Client: What surface does this nanobody cover on its target, the Campylobacter PIN-like domain-containing protein?

Consultant: A patch of strands with flanking helices and loops, mixing aromatic, aliphatic and charged side chains. All structures and binding effects here are computed, not measured.

Client: Here is the target: MKAYLIDAENVSPHNFFKNYKVKKEEKNIFYIVGNSHLHFNTRCLKILSKTKYEIFTFDHPSKDYADKIILTLLGILATKKKITDIYIISNDKIFENLEYMYEFFGKEIHLIHIQKEEPFFLKHEKDIIKLLEKAKTKSEFHTLLQKTYQKAATNIYRFIKMNRSELLKTLENA

And the starting binder: QVQLVESGGGLVQAEGSLRLSCLVSGDTSDVDSIGWYRQAPGKQREFVARIVDEVFINYADSVRGRFTISKDNSKKTLYLQMGSLQPEDTAVYYCRLHKKGRYWGQGTQVTVSS

In silico complex, binder last:
Amino acid sequence: MKAYLIDAENVSPHNFFKNYKVKKEEKNIFYIVGNSHLHFNTRCLKILSKTKYEIFTFDHPSKDYADKIILTLLGILATKKKITDIYIISNDKIFENLEYMYEFFGKEIHLIHIQKEEPFFLKHEKDIIKLLEKAKTKSEFHTLLQKTYQKAATNIYRFIKMNRSELLKTLENA
Amino acid sequence: QVQLVESGGGLVQAEGSLRLSCLVSGDTSDVDSIGWYRQAPGKQREFVARIVDEVFINYADSVRGRFTISKDNSKKTLYLQMGSLQPEDTAVYYCRLHKKGRYWGQGTQVTVSS
């Protein structure tokens, strides 16, 4: 059995779950730790509905509070014979150097870093500018962005409007 | 039941580039992680780069931006593209795979001269 510890104060659960592949023959358990304002999209809920999970929420303002809960869960999981592999989803360096979990308790730790997405505009600037050149209106441009980048389109448009508004001056609604 | 063979090590001048390969033989189903570690003379073996659960890539801070890990599943080969090499990168580089246990390659020597 594999346990997944998600540091929701450090990483968005949906950024992990969008790449997570459900394994039919494995029993996985998820422990999700974050403040009481946790957000889950429908993909997260669909995956969790097929798995065993526990959610630990708190209202404490310290970001280190999630780290304390996760480290406590590691201690509990160290006593569970059925759990051989523990995945920690966090960019926090406090979870590095956990080799002693294997040495003392036989638990392999798999640390997963979730890279912050770079703004899609910066990554895809040439292609976005080509879309801009094809559009005659702001509405057409937004539609082309939605067609090409789907979930990212709103963020790309907002970034351009806030930071590169000169690019939109070539576009008219009339 | 899994064997790992590294290749591509050698001598290279500072600021140079090198690509390491790790050929994986045996049953590659249900792999939890595959990656690269290194050990400099007189030092402990340290993490370099890793692919976890087929999709999640981690790098050590000392190599981030200079090294790129990738794999080709059709060739059963893990790669480490190393750029902007420095003398401090001199080490034996090991391929590591985890699948209900740890598997290590024999290592390949990388020497970076000034």
């Amino acid at each position: 059995m594999k346990a997944y510890l998600i540091d929701a104060e450090n990483v968005s659960p949906h950024n992990f779950f969008k790449n997570y592949k459900v394994k039919k023959e494995e029993k996985n358990i998820f422990y999700i730790v974050g403040n009481s304002h946790l957000h889950f999209n429908t993909r997260c809920l669909k995956i969790l509905s097929k798995t065993k999970y526990e959610i630990f929420t708190f209202d404490h303002p310290s970001k280190d509070y999630a780290d304390k809960i996760i480290l406590t869960l590691l201690g509990i999981l160290a006593t569970k014979k059925k759990i051989t592999d523990i995945y920690i989803i966090s960019n926090d360096k406090i979870f590095e150097n956990l080799e002693y979990m294997y040495e003392f308790f036989g638990k392999e730790i798999h640390l997963i870093h979730i890279q912050k997405e770079e703004p899609f505009f910066l990554k895809h600037e040439k292609d976005i500018i080509k879309l801009l050149e094809k559009a005659k209106t702001k509405s057409e441009f937004h539609t082309l962005l939605q067609k090409t980048y789907q979930k990212a389109a709103t963020n790309i448009y907002r970034f351009i409007k806030m930071n590169r508004s000169e690019l939109l001056k070539t576009l008219e609604n009339a | 039941q899994v064997q790992l063979v590294e290749s591509g090590g050698g001598l290279v001048q500072a600021e140079g580039s090198l690509r390491l390969s790790c050929l994986v033989s045996g049953d590659t189903s249900d792999v939890d992680s595959i990656g690269w570690y290194r050990q400099a003379p007189g030092k402990q073996r340290e993490f370099v780069a890793r692919i976890v659960d087929e999709v999640f890539i981690n790098y050590a801070d000392s190599v981030r931006g200079r090294f790129t890990i990738s794999k080709d599943n059709s060739k059963k080969t893990l790669y480490l593209q190393m750029g902007s090499l420095q003398p401090e990168d001199t080490a034996v580089y090991y391929c590591r795979l985890h699948k209900k246990g740890r598997y290590w390659g024999q290592g390949t020597q990388v020497t970076v001269s000034s």

I number each chain sequentially, without an antibody scheme. Binder Arg102, in CDR3, forms salt bridges with target Glu99 and Glu108 and packs against target Tyr102. Would dropping R102T from my panel mean missing a better binder?

Consultant: No, drop it; predicted binding declines sharply. No reliable pose emerges, probably because short, neutral threonine cannot replace those salt bridges.

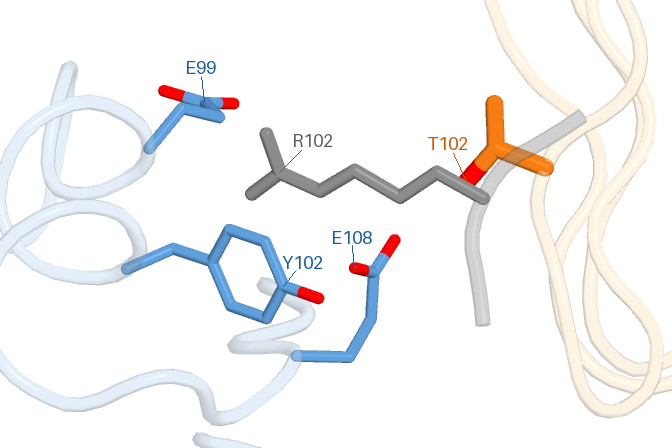
R102T near target Glu99, Tyr102 and Glu108, with the old side chain gray, the new one orange and target residues blue. Dashes in these pictures mark polar contacts in a single prediction; the discussion ignores those that don't recur across predictions.

Client: Binder His98, in CDR3, rests against target Glu108 and His110. Is my colleague right that H98Y binds more poorly than the starting design?

Consultant: No, it is predicted to bind far more strongly, and becomes the best design so far. Tyr98 packs on Glu108, binder Ser33 gains a hydrogen bond to His110, and binder Asp53 settles against target Tyr4 and Tyr87. The larger ring may seat the neighboring loops better.

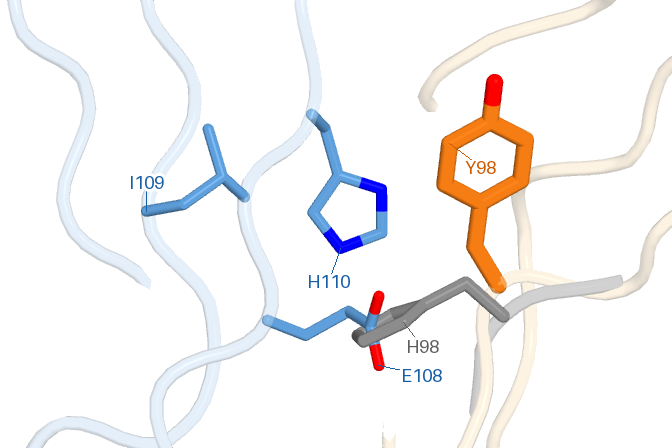
H98Y near target Glu108, Ile109 and His110, with the old binder laid onto the new pose.

Client: Does S33R, replacing the CDR1 serine hydrogen-bonded to target His110, strengthen the hold?

Consultant: No, predicted binding gets much weaker, with no dependable pose. Arginine may be too long here, or repelled by nearby target Lys2.

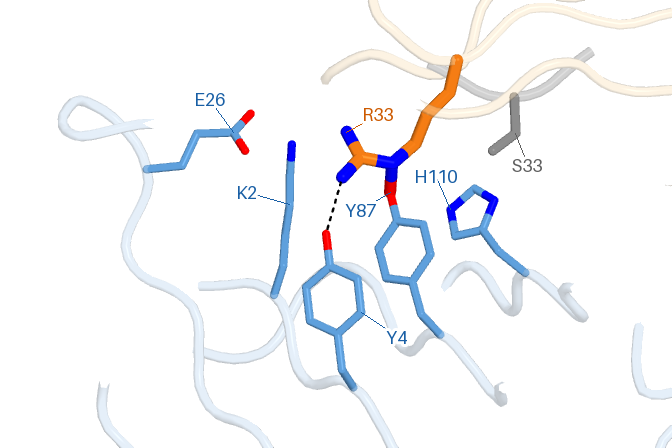
S33R near target Lys2, Tyr87 and His110.

Client: Is binding preserved, improved or reduced following S33Q, at that same serine?

Consultant: Improved, in the prediction, so we carry it forward. Gln33 keeps the His110 hydrogen bond, while binder Asp32 gains packing on His110 and binder Arg50 on target Leu111. A longer but neutral polar group seems to fit.

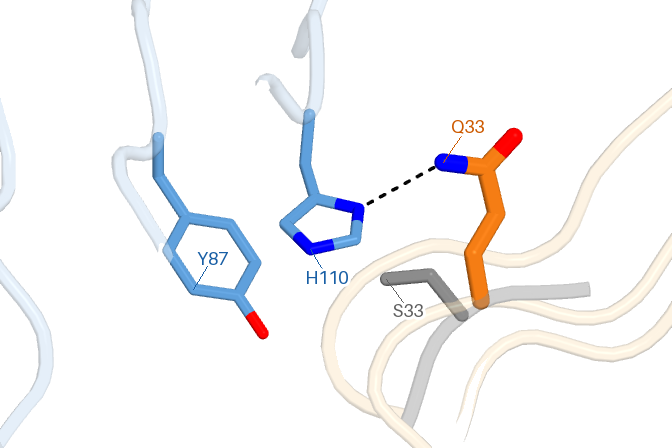
S33Q near target Tyr87 and His110.

Client: Binder Asn58, in CDR2, lies against target His113 and hydrogen-bonds to its backbone. Would I miss a better binder by skipping N58K?

Consultant: No, expected binding falls steeply, and the pose becomes uncertain. Lysine probably cannot reproduce the compact amide's fit against the backbone.

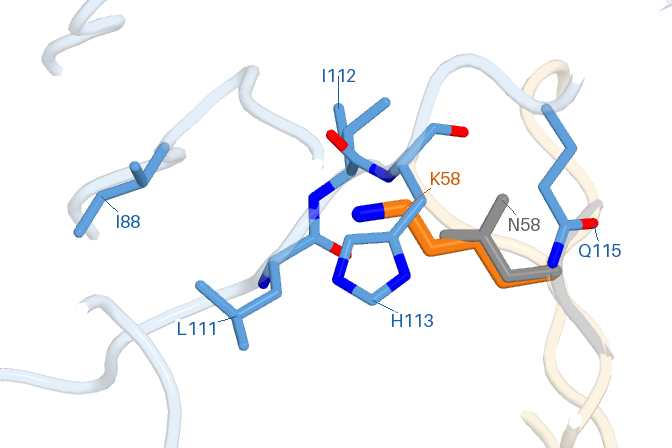
N58K near target Leu111, Ile112 and His113, with the variant laid onto the earlier design's pose.

Client: Next come V55P, F56I and Y98S together. In CDR2, Val55 touches target Asn19, and Phe56 touches target Phe16, Asn19, Tyr20, Ile112 and Ile114. Binder Tyr98 meets target Glu108 and His110. My colleague expects poorer binding than the best design so far. Do you?

Consultant: Yes, the prediction is far poorer, without a credible pose. Losing two aromatic rings could strip away packing, and proline could distort the loop, but no edit can be singled out.

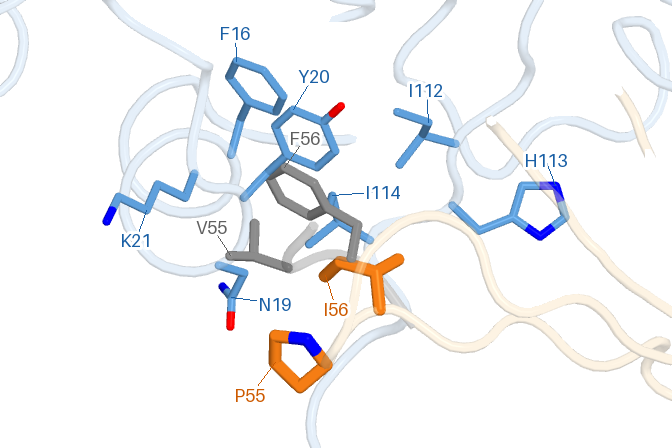
F56I and V55P near target Phe16, Asn19, Tyr20, Ile112 and Ile114.

Client: Binder Asp53, in CDR2, forms a salt bridge with target Lys23, hydrogen-bonds to Tyr4 and packs on Tyr4 and Tyr87. Does D53R tighten binding?

Consultant: No, modelled binding stays roughly where it was, so we keep aspartate. Arg53 retains the Tyr4 hydrogen bond and Tyr87 packing, and pairs with target Glu26, but approaches target Lys2 and Lys23. Attraction and repulsion may cancel.

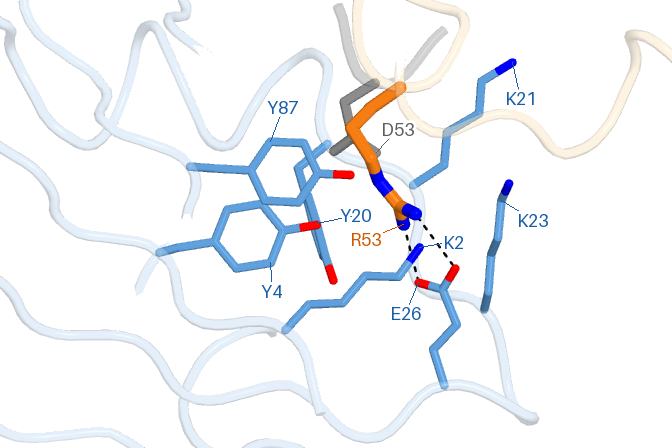
D53R near target Lys2, Tyr4, Lys23, Glu26 and Tyr87.

Client: Binder Asp32, in CDR1, pairs with target Lys2, hydrogen-bonds to Tyr87, touches His110 and sits near the like-charged Asp85. Binder Gln33 bonds to His110, and Asp53 has the contacts just described. How does binding respond to D32N, Q33S and D53L?

Consultant: It is predicted to be reduced. Asn32 hydrogen-bonds to target Lys23 and Tyr87, Ser33 still bonds to His110, and Leu53 packs on target Tyr20 and Tyr87. Losing the salt bridges to Lys2 and Lys23 may matter, as may undoing Gln33, but the effects are entangled.

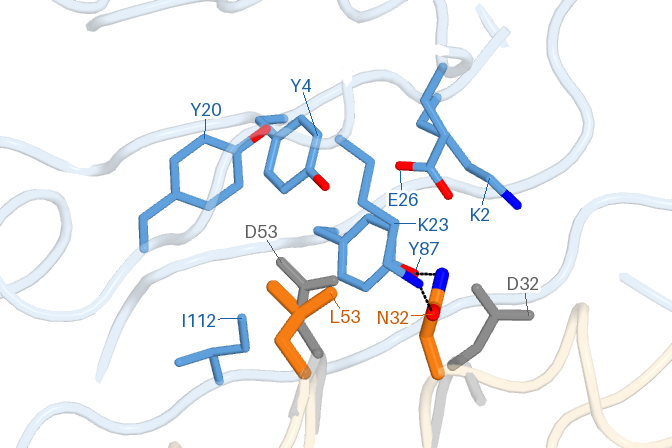
D32N and D53L near target Lys2, Tyr20, Lys23 and Tyr87.

Client: Binder Val52, in CDR2, nestles against target Tyr87 and Ile112. If I discard V52P, do I lose a better binder?

Consultant: No, discard it; computed binding drops heavily, and no convincing pose remains. Proline lacks a backbone NH and restricts the chain, which may misshape CDR2.

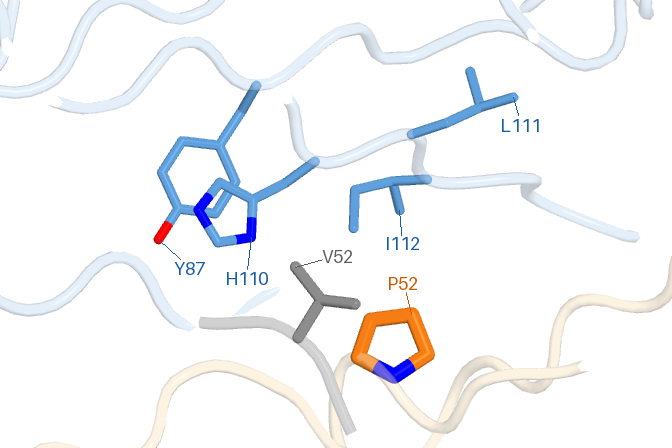
V52P near target Tyr87 and Ile112.

Client: Consider Q33S, D53L and Y98H. These replace the binder's glutamine at target His110, its aspartate at Tyr4, Lys23 and Tyr87, and its tyrosine at Glu108 and His110. Is binding poorer, as my colleague thinks?

Consultant: Yes, the prediction agrees. Ser33 only grazes His110, Leu53 packs on target Tyr4, Tyr20 and Tyr87, and His98 touches Glu108 and His110. Reversing two earlier gains is a plausible cause, leaving leucine's own effect unclear.

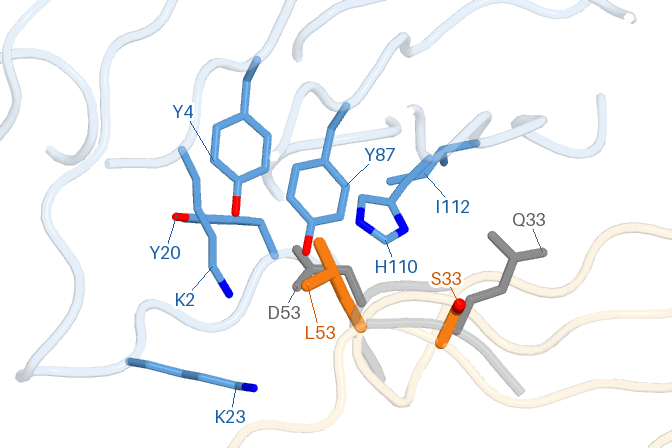
D53L and Q33S near target Tyr4, Tyr20, Tyr87 and His110.

Client: Do D32L, V52F and F56L strengthen the grip? Binder Asp32 pairs with target Lys2, Val52 touches Tyr87 and Ile112, and Phe56 covers the patch around Phe16.

Consultant: No, predicted binding is much weaker, with no trustworthy pose. A lost salt bridge, crowding at binder position 52 or thinner packing at 56 could each contribute.

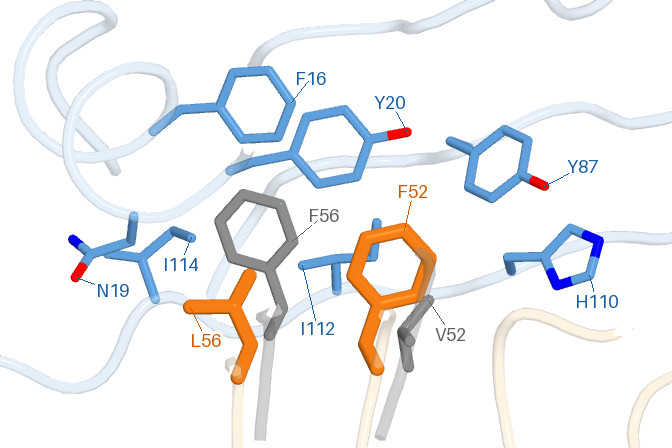
F56L and V52F near target Phe16, Tyr87, Ile112 and Ile114.

Client: Back to binder Arg102, which engages target Glu99, Glu108 and Tyr102. Does R102W preserve, improve or reduce binding?

Consultant: It reduces predicted binding. Trp102 packs on Glu108, but both salt bridges vanish. Bulk apparently cannot substitute for charge.

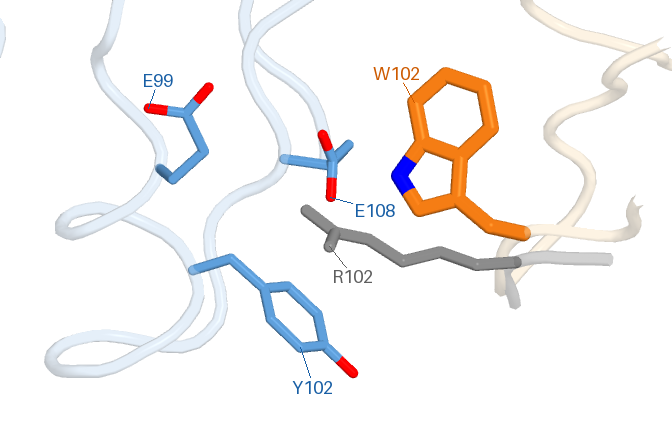
R102W near target Glu99, Tyr102 and Glu108.

Client: I'm tempted to drop R102Y, which replaces the same doubly bridged arginine. Would I miss a better binder?

Consultant: No, modelled binding declines greatly. The new tyrosine packs on target Glu108 and hydrogen-bonds to it, yet leaves Glu99 without its bridge. These acids seem to want a positive partner. The contacts don't explain why tryptophan suffers less.

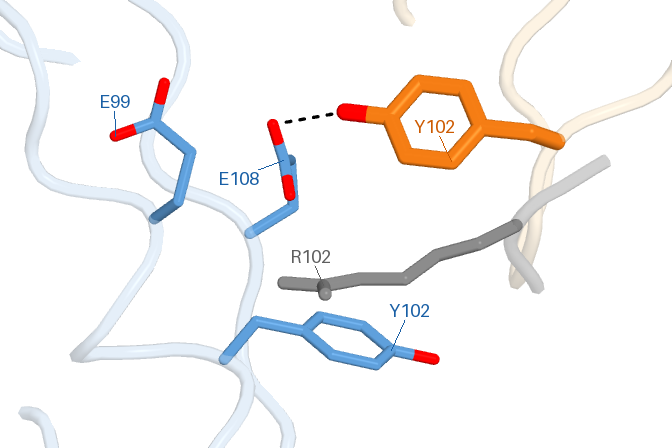
R102Y near target Glu99, Tyr102 and Glu108.

Client: Now R50N, D53L and G101R. In CDR2, Arg50 packs on target Leu111 and bonds to its backbone, while Asp53 meets Tyr4, Lys23 and Tyr87. Gly101, in CDR3, has no stable contact. Is my colleague right to expect poorer binding?

Consultant: No, predicted binding is stronger, making this the best design so far. Leu53 packs on target Tyr20 and Tyr87, while neither Asn50 nor Arg101 makes lasting contact. The pose shifts, and binder Asn58 gains a bond to the Leu111 backbone. The new seating may help, but this comparison cannot divide the credit.

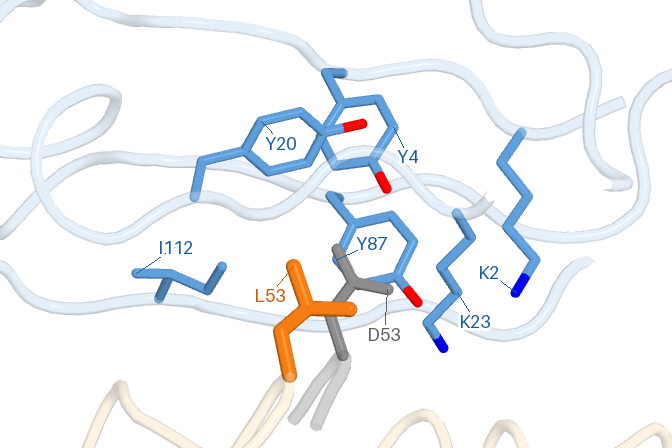
D53L near target Tyr4, Tyr20, Lys23 and Tyr87.

Client: Does L53D, replacing that leucine against target Tyr20 and Tyr87, strengthen the hold?

Consultant: No, computed binding gets weaker, so leucine stays. Asp53 regains the Lys23 salt bridge and both touches and hydrogen-bonds to Tyr87, but loses Tyr20. Binder Asp32 also loses its Tyr87 contacts. In this background, hydrophobic packing between the tyrosines seems worth more than the ion pair.

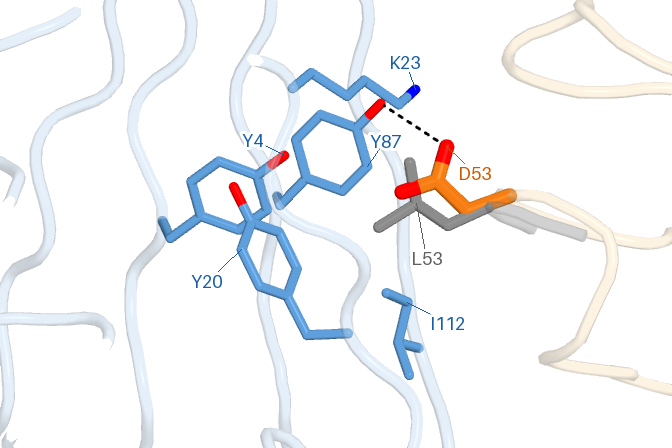
L53D near target Tyr20, Lys23 and Tyr87.

Client: Which design is best overall?

Consultant: The one carrying S33Q, R50N, D53L, H98Y and G101R, predicted to bind far better than the start, with a confidently modelled interface: QVQLVESGGGLVQAEGSLRLSCLVSGDTSDVDQIGWYRQAPGKQREFVANIVLEVFINYADSVRGRFTISKDNSKKTLYLQMGSLQPEDTAVYYCRLYKKRRYWGQGTQVTVSS

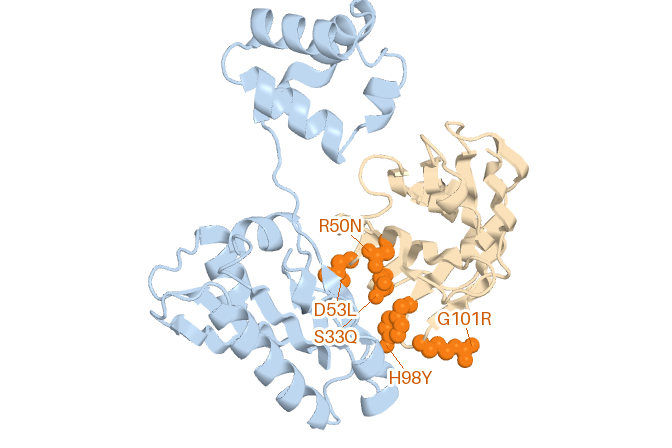
The final complex, with the target pale blue, the binder pale orange and side chains that differ from the start as orange spheres.

Client: What does this target want from a binder?

Consultant: The predictions favor Arg102 facing target Glu99 and Glu108, Tyr98 against Glu108 and His110, neutral Gln33 bonding to His110, and compact Asn58 along the target backbone. They favor hydrophobic CDR2 packing: Val52 on target Tyr87 and Ile112, Phe56 by Phe16 and Ile114, and, in the final background, Leu53 between Tyr20 and Tyr87. Binder Asp32, Asp61 and Arg96 add salt bridges to target Lys2, Lys93 and Glu108, respectively. Evidence for Asp32 and Phe56 comes only from combined edits, and Asp61 and Arg96 are untested. On the binder, the predictions argue against uncharged replacements at 102, long positive side chains at 33 or 58, and proline at 52.